# An antibody Fv against acyl carrier protein

The target was the acyl carrier protein from Xanthocytophaga.

Target sequence: MNIINEKLRHILIDFEIDDRLIPDEALFSDDLGIPYRKIIKLSKRIEKGFSVKAPVSPQHNWNSIADIRNYLYTHIHYSESDC

Starting Fv, numbered sequentially along each chain: VH: QVQLTESGPGLVAPSQSLSITCTVSGFSLTTNAVHWVRQPPGKGLEWLVVIIGPDSAFYNSALKSRLSISKDNSKSQVFLKMNSLQTDDTAMYYCARLAGDVYWGQGTTLTVSS VL: DIELTQSPATLSVTPGDSVSLSCRASQSVEDDLHWYQQKSHESPRLLIKYADELESGIPSRFSGSGSGTDFTLSINSVETEDFGMYFCQQGETLPRTFGGGTKLEIK

Co-folded model of the target and the binder:
């Protein structure tokens, strides 16, 4: 839990996003004005950093911090020994 | 419209500290990062620091021990401090927005001389 | 830190010539490479963003190409207002870094 959130925060900082200041539900494009090319780069960085693959369905795209955090929670088996 | 304006002391003696201010308009410092970049006379651009949030800053590692950055969101101001100035810190100092749309201030000159 | 190496350091041309400026990154920056023009006593001016996107208001004689580590800024038919310094900048990781610049000067 803390490990996932800590790692996500370090990745977001490279994209000039502080998840403590930005609501998780804020949309990268519509609310934050982040260019589409940057959103794609962020997705790739998340995939690499967590060894996951971003959803390929339009209904499950990563459009917000909430989308990414919820996906990581669901797809990464987190244990207390990994803290 | 988006605007960034630097202000600073102009001339300082070696071993003193620099304090320069970037005043911004047309965007919020709460959601937008501000960068500092310097350029010695006749030389290239050197990135110094970005401030993303009140406690979120990332520094040029070569200068980290001498730099600090802060901001006041209500005044729309970013503050850069550099300690232990030397003559090779003489440069034009810019504040800038470098993500999404790009905006640079006009720069403020710092001369470090006896 | 990602080092950006620009070449040549100086490029002497006659107006009307077409030129290419090179920027090489020490590790992949994917397409997060941006080109600036800087004239004497002015702030940098963004020309090309994300390797190949022309910034609004920039003449179409400017273009960019490349990805990963090797990038090119091209100017078709250089005009007298184009003389000055050109810098590349990467936005892939912190710290952001700039190339050392290419001076475009009249022959």
């Amino acid at each position: 839990m803390n490990i996932i959130n800590e790692k996500l925060r370090h990745i977001l900082i490279d994209f000039e996003i502080d998840d403590r200041l930005i609501p998780d539900e804020a949309l990268f494009s519509d609310d934050l004005g982040i260019p589409y090319r940057k959103i794609i780069k962020l997705s790739k960085r998340i995939e690499k950093g967590f060894s996951v693959k971003a959803p390929v369905s339009p209904q499950h795209n990563w459009n917000s911090i909430a989308d990414i955090r919820n996906y990581l929670y669901t797809h990464i088996h987190y244990s207390e020994s990994d803290c | 419209q988006v605007q960034l304006t630097e202000s600073g002391p102009g001339l300082v003696a070696p071993s003193q500290s620099l304090s320069i201010t970037c005043t911004v308009s047309g965007f919020s410092l709460t959601t937008n990062a501000v960068h500092w970049v310097r350029q010695p006379p006749g030389k290239g651009l050197e990135w110094l620091v970005v401030i993303i949030g009140p406690d979120s800053a990332f520094y040029n590692s070569a200068l980290k021990s001498r730099l600090s950055i802060s901001k006041d969101n209500s005044k729309s101001q970013v503050f850069l401090k550099m300690n232990s100035l030397q003559t090779d810190d003489t440069a034009m100092y810019y504040c800038a927005r470098l993500a999404g749309d790009v905006y640079w201030g006009q720069g403020t000159t710092l001369t470090v001389s006896s | 830190d990602i080092e950006l190496t620009q070449s040549p350091a100086t490029l002497s041309v006659t107006p009307g010539d077409s030129v290419s400026l090179s920027c090489r990154a020490s590790q992949s920056v994917e397409d997060d490479l941006h080109w600036y023009q800087q004239k004497s006593h002015e702030s940098p001016r963004l020309l090309i963003k994300y390797a190949d996107e022309l910034e609004s208001g920039i003449p179409s004689r400017f273009s960019g190409s490349g990805s990963g580590t090797d990038f090119t800024l091209s100017i078709n038919s250089v005009e007298t207002e184009d003389f000055g310094m050109y810098f590349c900048q990467q936005g892939e990781t912190l710290p952001r870094t700039f190339g050392g610049g290419t001076k475009l000067e009249i022959k």

All structures and changes in binding described here were computed predictions, and none was measured at the bench.

## Heavy CDR-H2 and the target loop around D18

The first mutant carried G to S at heavy position 53, where the glycine had only grazed target D18 and L21. Set against the starting design, its predicted affinity came out even. The serine hydrogen-bonded to D18 and rested against L21, but heavy P54 lost L21, and light Y50 and D52 lost their polar contacts with target R37. Gains and losses may have cancelled, and the starting design remained the current lead.

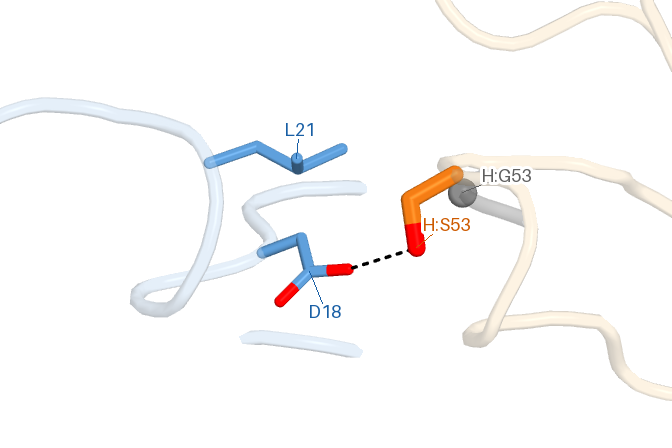
G to S at heavy position 53 is shown beside target D18 and L21, with the old residue in gray, the new one in orange and the target's residues in blue. Here and below, any dashes link polar atoms that lie close in one sampled model; some don't hold up in repeat predictions, and the text doesn't count them.

Next came I to N at heavy position 52, whose isoleucine lay against target I13 and E16. The substitution was predicted to preserve affinity and was not kept. The asparagine hydrogen-bonded to the E16 backbone and the pose shifted. Heavy V50, P54 and F58 found new packing, which plausibly made up for the isoleucine and for other contacts lost in the move.

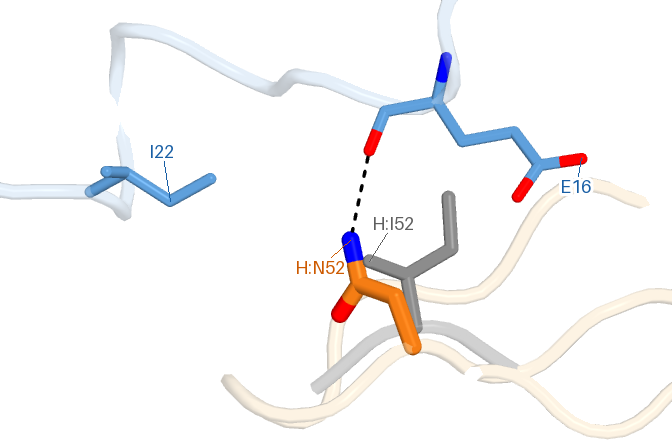
I to N at heavy position 52 is shown with target E16 and I22, the old binder laid onto the new pose.

## Around the target's R37, R20 and K41

Y to S at light position 50 removed a CDR-L2 tyrosine that leaned on target R37 and K38 and made a backbone hydrogen bond with R37. Modelled affinity stayed at the level of the current lead, which was unchanged. The serine kept only the packing against R37, while light D32 gained a salt bridge to target K41. The ring seemed dispensable, perhaps because the surrounding carboxylates held this basic helix.

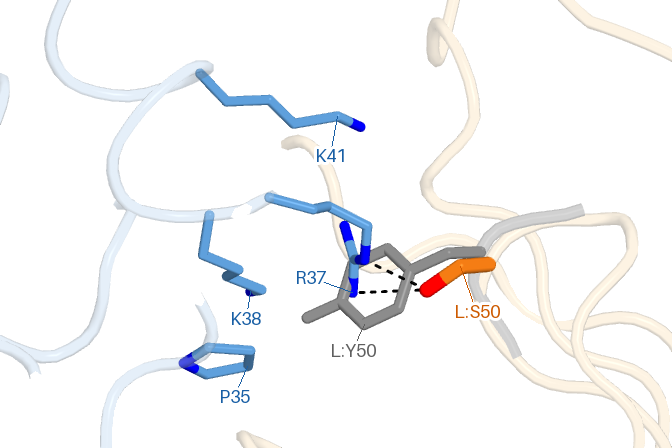
Y to S at light position 50 is shown with target P35, R37, K38 and K41.

D to S at heavy position 55 replaced an aspartate that only brushed target R20. Relative to the current lead, this mutant was expected to bind about the same, and it was set aside. The serine was equally peripheral, so there was probably little to lose locally. Some light-chain contacts with target R37 also dropped away, at no evident cost.

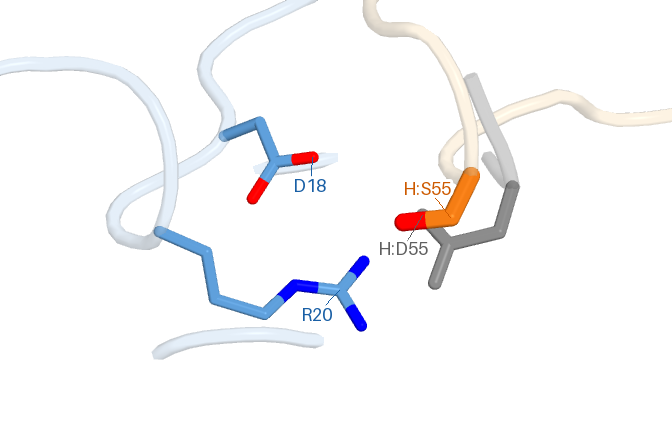
D to S at heavy position 55 is shown near target D18 and R20.

D to I at light position 31 exchanged a CDR-L1 aspartate that formed salt bridges with target R37 and K41. Computed affinity came out level with the current lead, and the aspartate stayed. The isoleucine hardly reached R37, and light D32 lost its salt bridge to target K38. New packing by heavy I52 on target D18 and heavy F58 on target I13 may have compensated. Exposed salt bridges also often contribute little, because water competes for the charges.

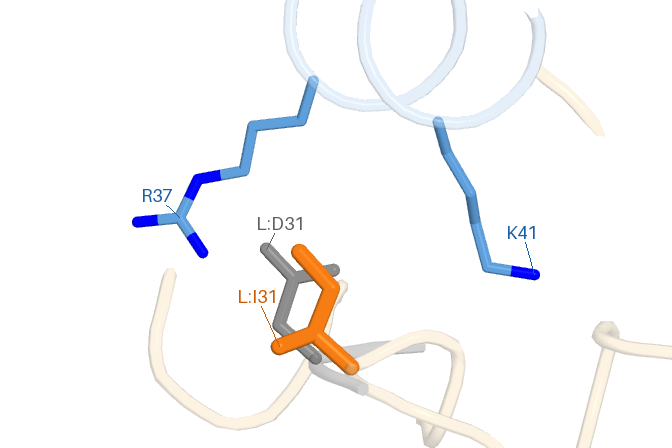
D to I at light position 31 is shown with target R37 and K41.

## Both chains at target E16

R to Q at light position 96 altered a CDR-L3 arginine that formed a salt bridge with target E16 and hydrogen-bonded to the D14 backbone, while sitting near the like charge of target K38. Compared with the current lead, the substitution was predicted to reduce affinity. The glutamine still hydrogen-bonded to E16, but the charge pairing and the D14 bond were gone. Those interactions apparently outweighed any repulsion from K38.

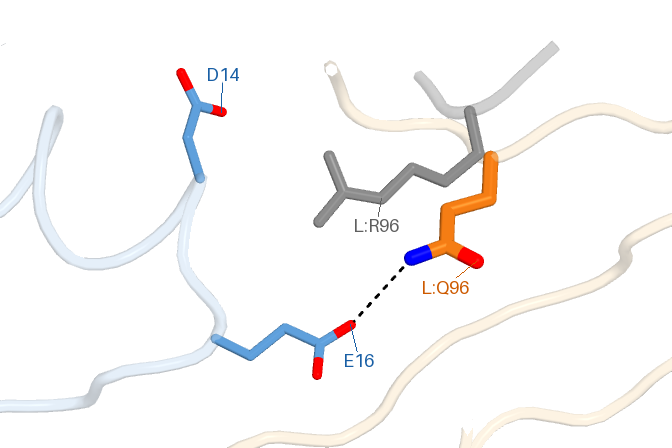
R to Q at light position 96 is shown with target D14 and E16.

H to K at heavy position 35 changed a CDR-H1 histidine that hydrogen-bonded to the same glutamate. Predicted affinity was diminished versus the current lead. The lysine did form a salt bridge with E16, while contact with target I13 passed from heavy I52 to F58. One reading is that E16 already had a counter-charge in light R96, so another cation did not repay the cost of shedding its water. Neither substitution at E16 was carried forward.

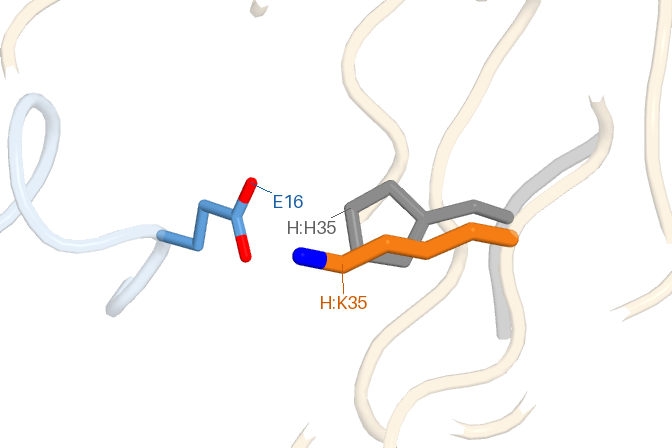
H to K at heavy position 35 is shown with target E16, the old binder superposed on the new pose.

## CDR-H2 and CDR-L3 around target I13

A to T at heavy position 57 involved a residue with no steady contact with the target. Relative to the current lead, the mutant was predicted to bind better, and it became the new lead. The threonine made no steady contact either, but neighbouring heavy F58 now lay against target I13, while light Y50 lost its packing with target K38. A beta-branched residue may have steadied this stretch of CDR-H2. The contacts alone did not explain the gain, since the F58 contact had also appeared in mutants that were no better.

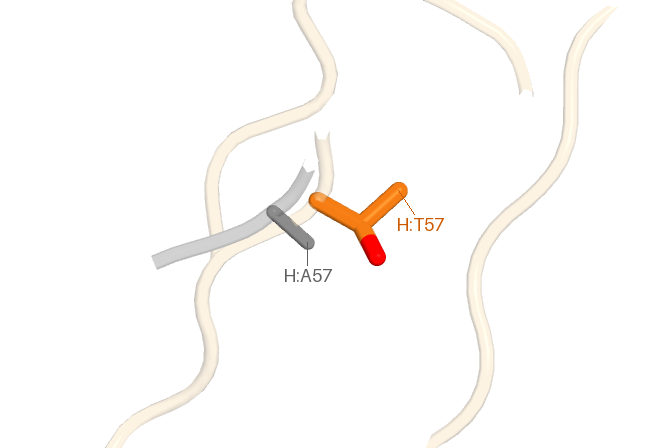
A to T at heavy position 57 is shown, with no target residue close enough to be drawn.

On that background came L to Q at light position 94, where the leucine touched target I13 and made a backbone hydrogen bond with D14. Its predicted affinity came out behind the current lead. The glutamine kept the hydrogen bond but lost I13, and nothing else changed, which pointed to the nonpolar contact as the useful part.

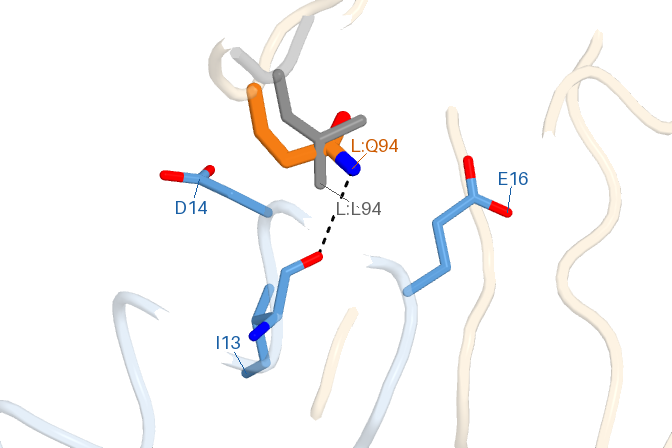
L to Q at light position 94 is shown with target I13, D14 and E16.

L to K at light position 94 replaced the same leucine beside target I13 and D14. This was predicted to lower affinity compared with the current lead. The lysine hydrogen-bonded to the D14 backbone, but light R96 lost its own bond there and light E92 let go of target R45, although heavy D55 gained a salt bridge to target R20. Both polar replacements gave up I13, the likeliest shared cause, and the leucine was retained.

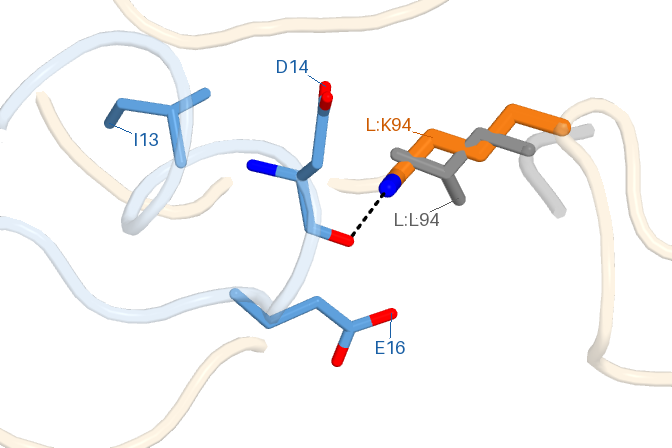
L to K at light position 94 is shown with target I13, D14 and E16, the old binder laid onto the new pose.

## The heavy chain along target R20, L21 and I22

P to L at heavy position 54 replaced a proline that rested on target L21. Modelled affinity improved over the current lead, and the substitution was carried forward with heavy T57. The leucine lay against both R20 and L21 and made a backbone hydrogen bond with D18. Heavy D55 paired with R20, and heavy S56 traded its bond to D18 for contact with target I13. Unlike proline, leucine has a backbone NH and a side chain with some reach, and both may have helped. Light L94 lost its contacts with I13 and D14, so these were apparently not essential in the new arrangement.

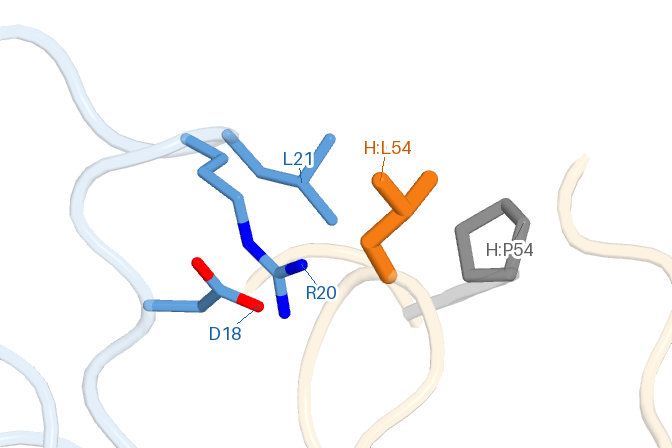
P to L at heavy position 54 is shown with target D18, R20 and L21.

T to E at heavy position 31 changed a CDR-H1 threonine in glancing contact with target E16 and I22. Relative to the current lead, the mutant was expected to bind worse, and it was dropped. The glutamate found no steady partner, and heavy S56 and F58 came off target I13, although light L94 recovered its contacts. An added negative charge probably suited this acidic and nonpolar loop poorly.

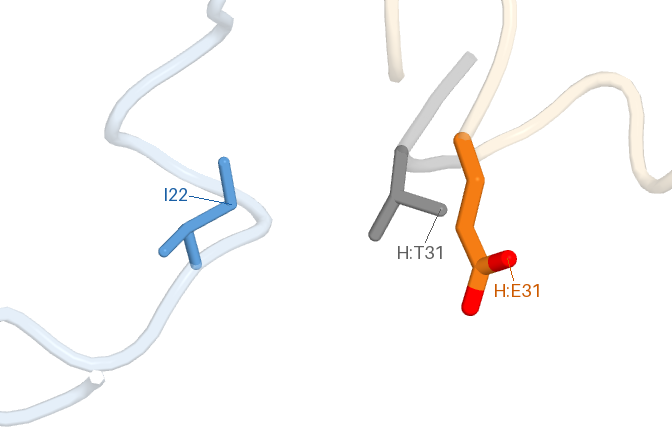
T to E at heavy position 31 is shown near target I22.

G to L at heavy position 53 returned to the glycine that skimmed target D18 and L21. Its computed affinity came out far behind the current lead. The leucine reached target I22 and L32, but the pose shifted. Heavy L54 lost its D18 hydrogen bond and its R20 packing, and heavy I52 left I13. Since serine had been tolerated here in the starting design, the trouble was probably bulk, and the glycine stayed.

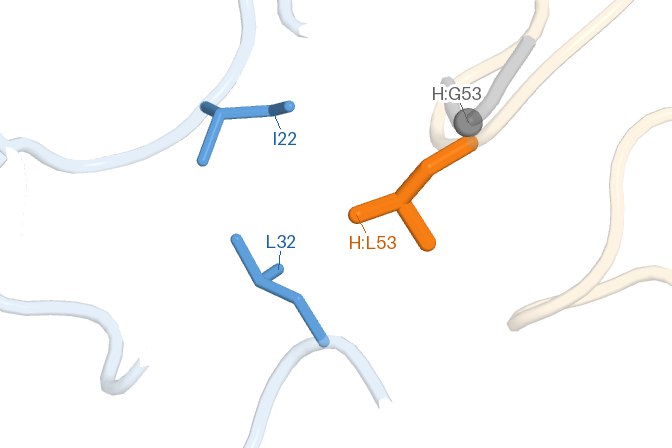
G to L at heavy position 53 is shown with target I22 and L32, the old binder superposed on the new pose.

## The heavy chain at target I13, E16 and K38

F to V at heavy position 58 replaced the ring lying against target I13. The substitution was predicted to weaken binding compared with the current lead and was not kept. The valine made no steady contact and the rest of the interface was unchanged, suggesting that it was simply too short to reach I13.

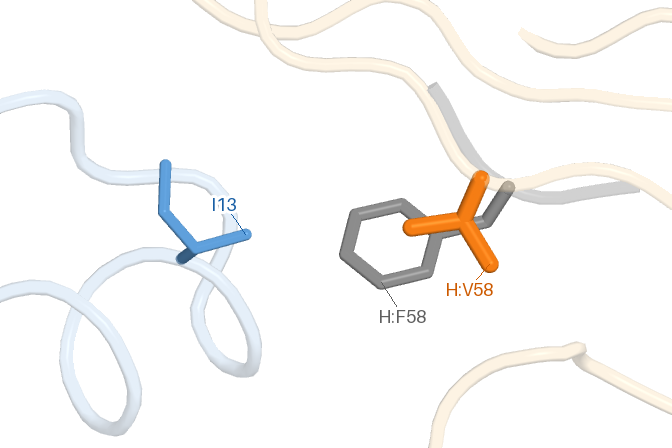
F to V at heavy position 58 is shown with target I13.

A to L at heavy position 99 enlarged a CDR-H3 alanine that scarcely touched target E16. Predicted affinity improved over the current lead, and the leucine was kept. It lay against both E16 and K38 of the target, and light Y50 regained its packing with K38. The leucine probably filled spare room along the aliphatic stems of these charged residues, whose salt bridges remained intact.

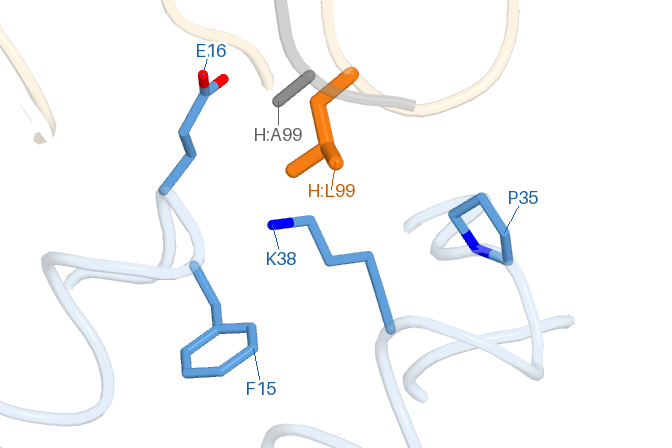
A to L at heavy position 99 is shown with target F15, E16, P35 and K38.

## The whole interface

The best design combined P to L at position 54, A to T at position 57 and A to L at position 99, all in the heavy chain. It was predicted to bind far better than the start, with a confidently modelled interface.

Final Fv: VH: QVQLTESGPGLVAPSQSLSITCTVSGFSLTTNAVHWVRQPPGKGLEWLVVIIGLDSTFYNSALKSRLSISKDNSKSQVFLKMNSLQTDDTAMYYCARLLGDVYWGQGTTLTVSS VL: DIELTQSPATLSVTPGDSVSLSCRASQSVEDDLHWYQQKSHESPRLLIKYADELESGIPSRFSGSGSGTDFTLSINSVETEDFGMYFCQQGETLPRTFGGGTKLEIK

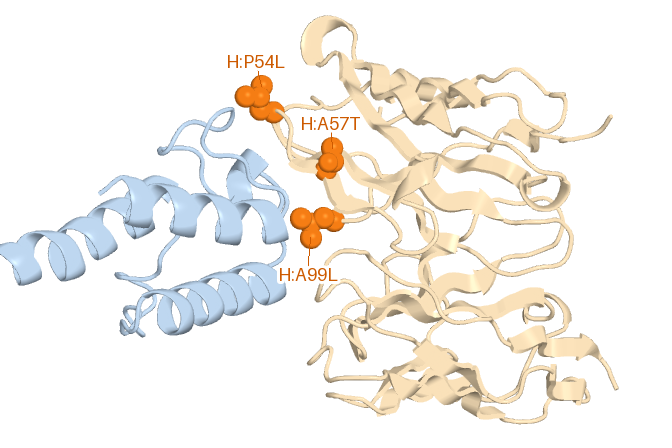
The final complex is shown with the target in pale blue, the binder in pale orange and the side chains that differ from the start as orange spheres.

The predictions favored added nonpolar packing around a preserved polar centre. At that centre, target E16 was best served by arginine at light 96 and histidine at heavy 35. Around it they favored leucine at heavy 99 against target E16 and K38, leucine at heavy 54 against R20 and L21, and a large hydrophobic residue such as phenylalanine at heavy 58 against I13. Threonine at heavy 57 seemed to help indirectly. Acidic light residues 30, 31, 32, 52, 53 and 92 complemented target R37, K38 and K41, although this side tolerated the loss of either light D31 or Y50.

The predictions disfavored bulk at heavy 53, a negative charge at heavy 31, a short side chain at heavy 58, and polar replacements at light 94 while its leucine was touching I13. Around target E16, they favored neither removing the charge at light 96 nor adding one at heavy 35.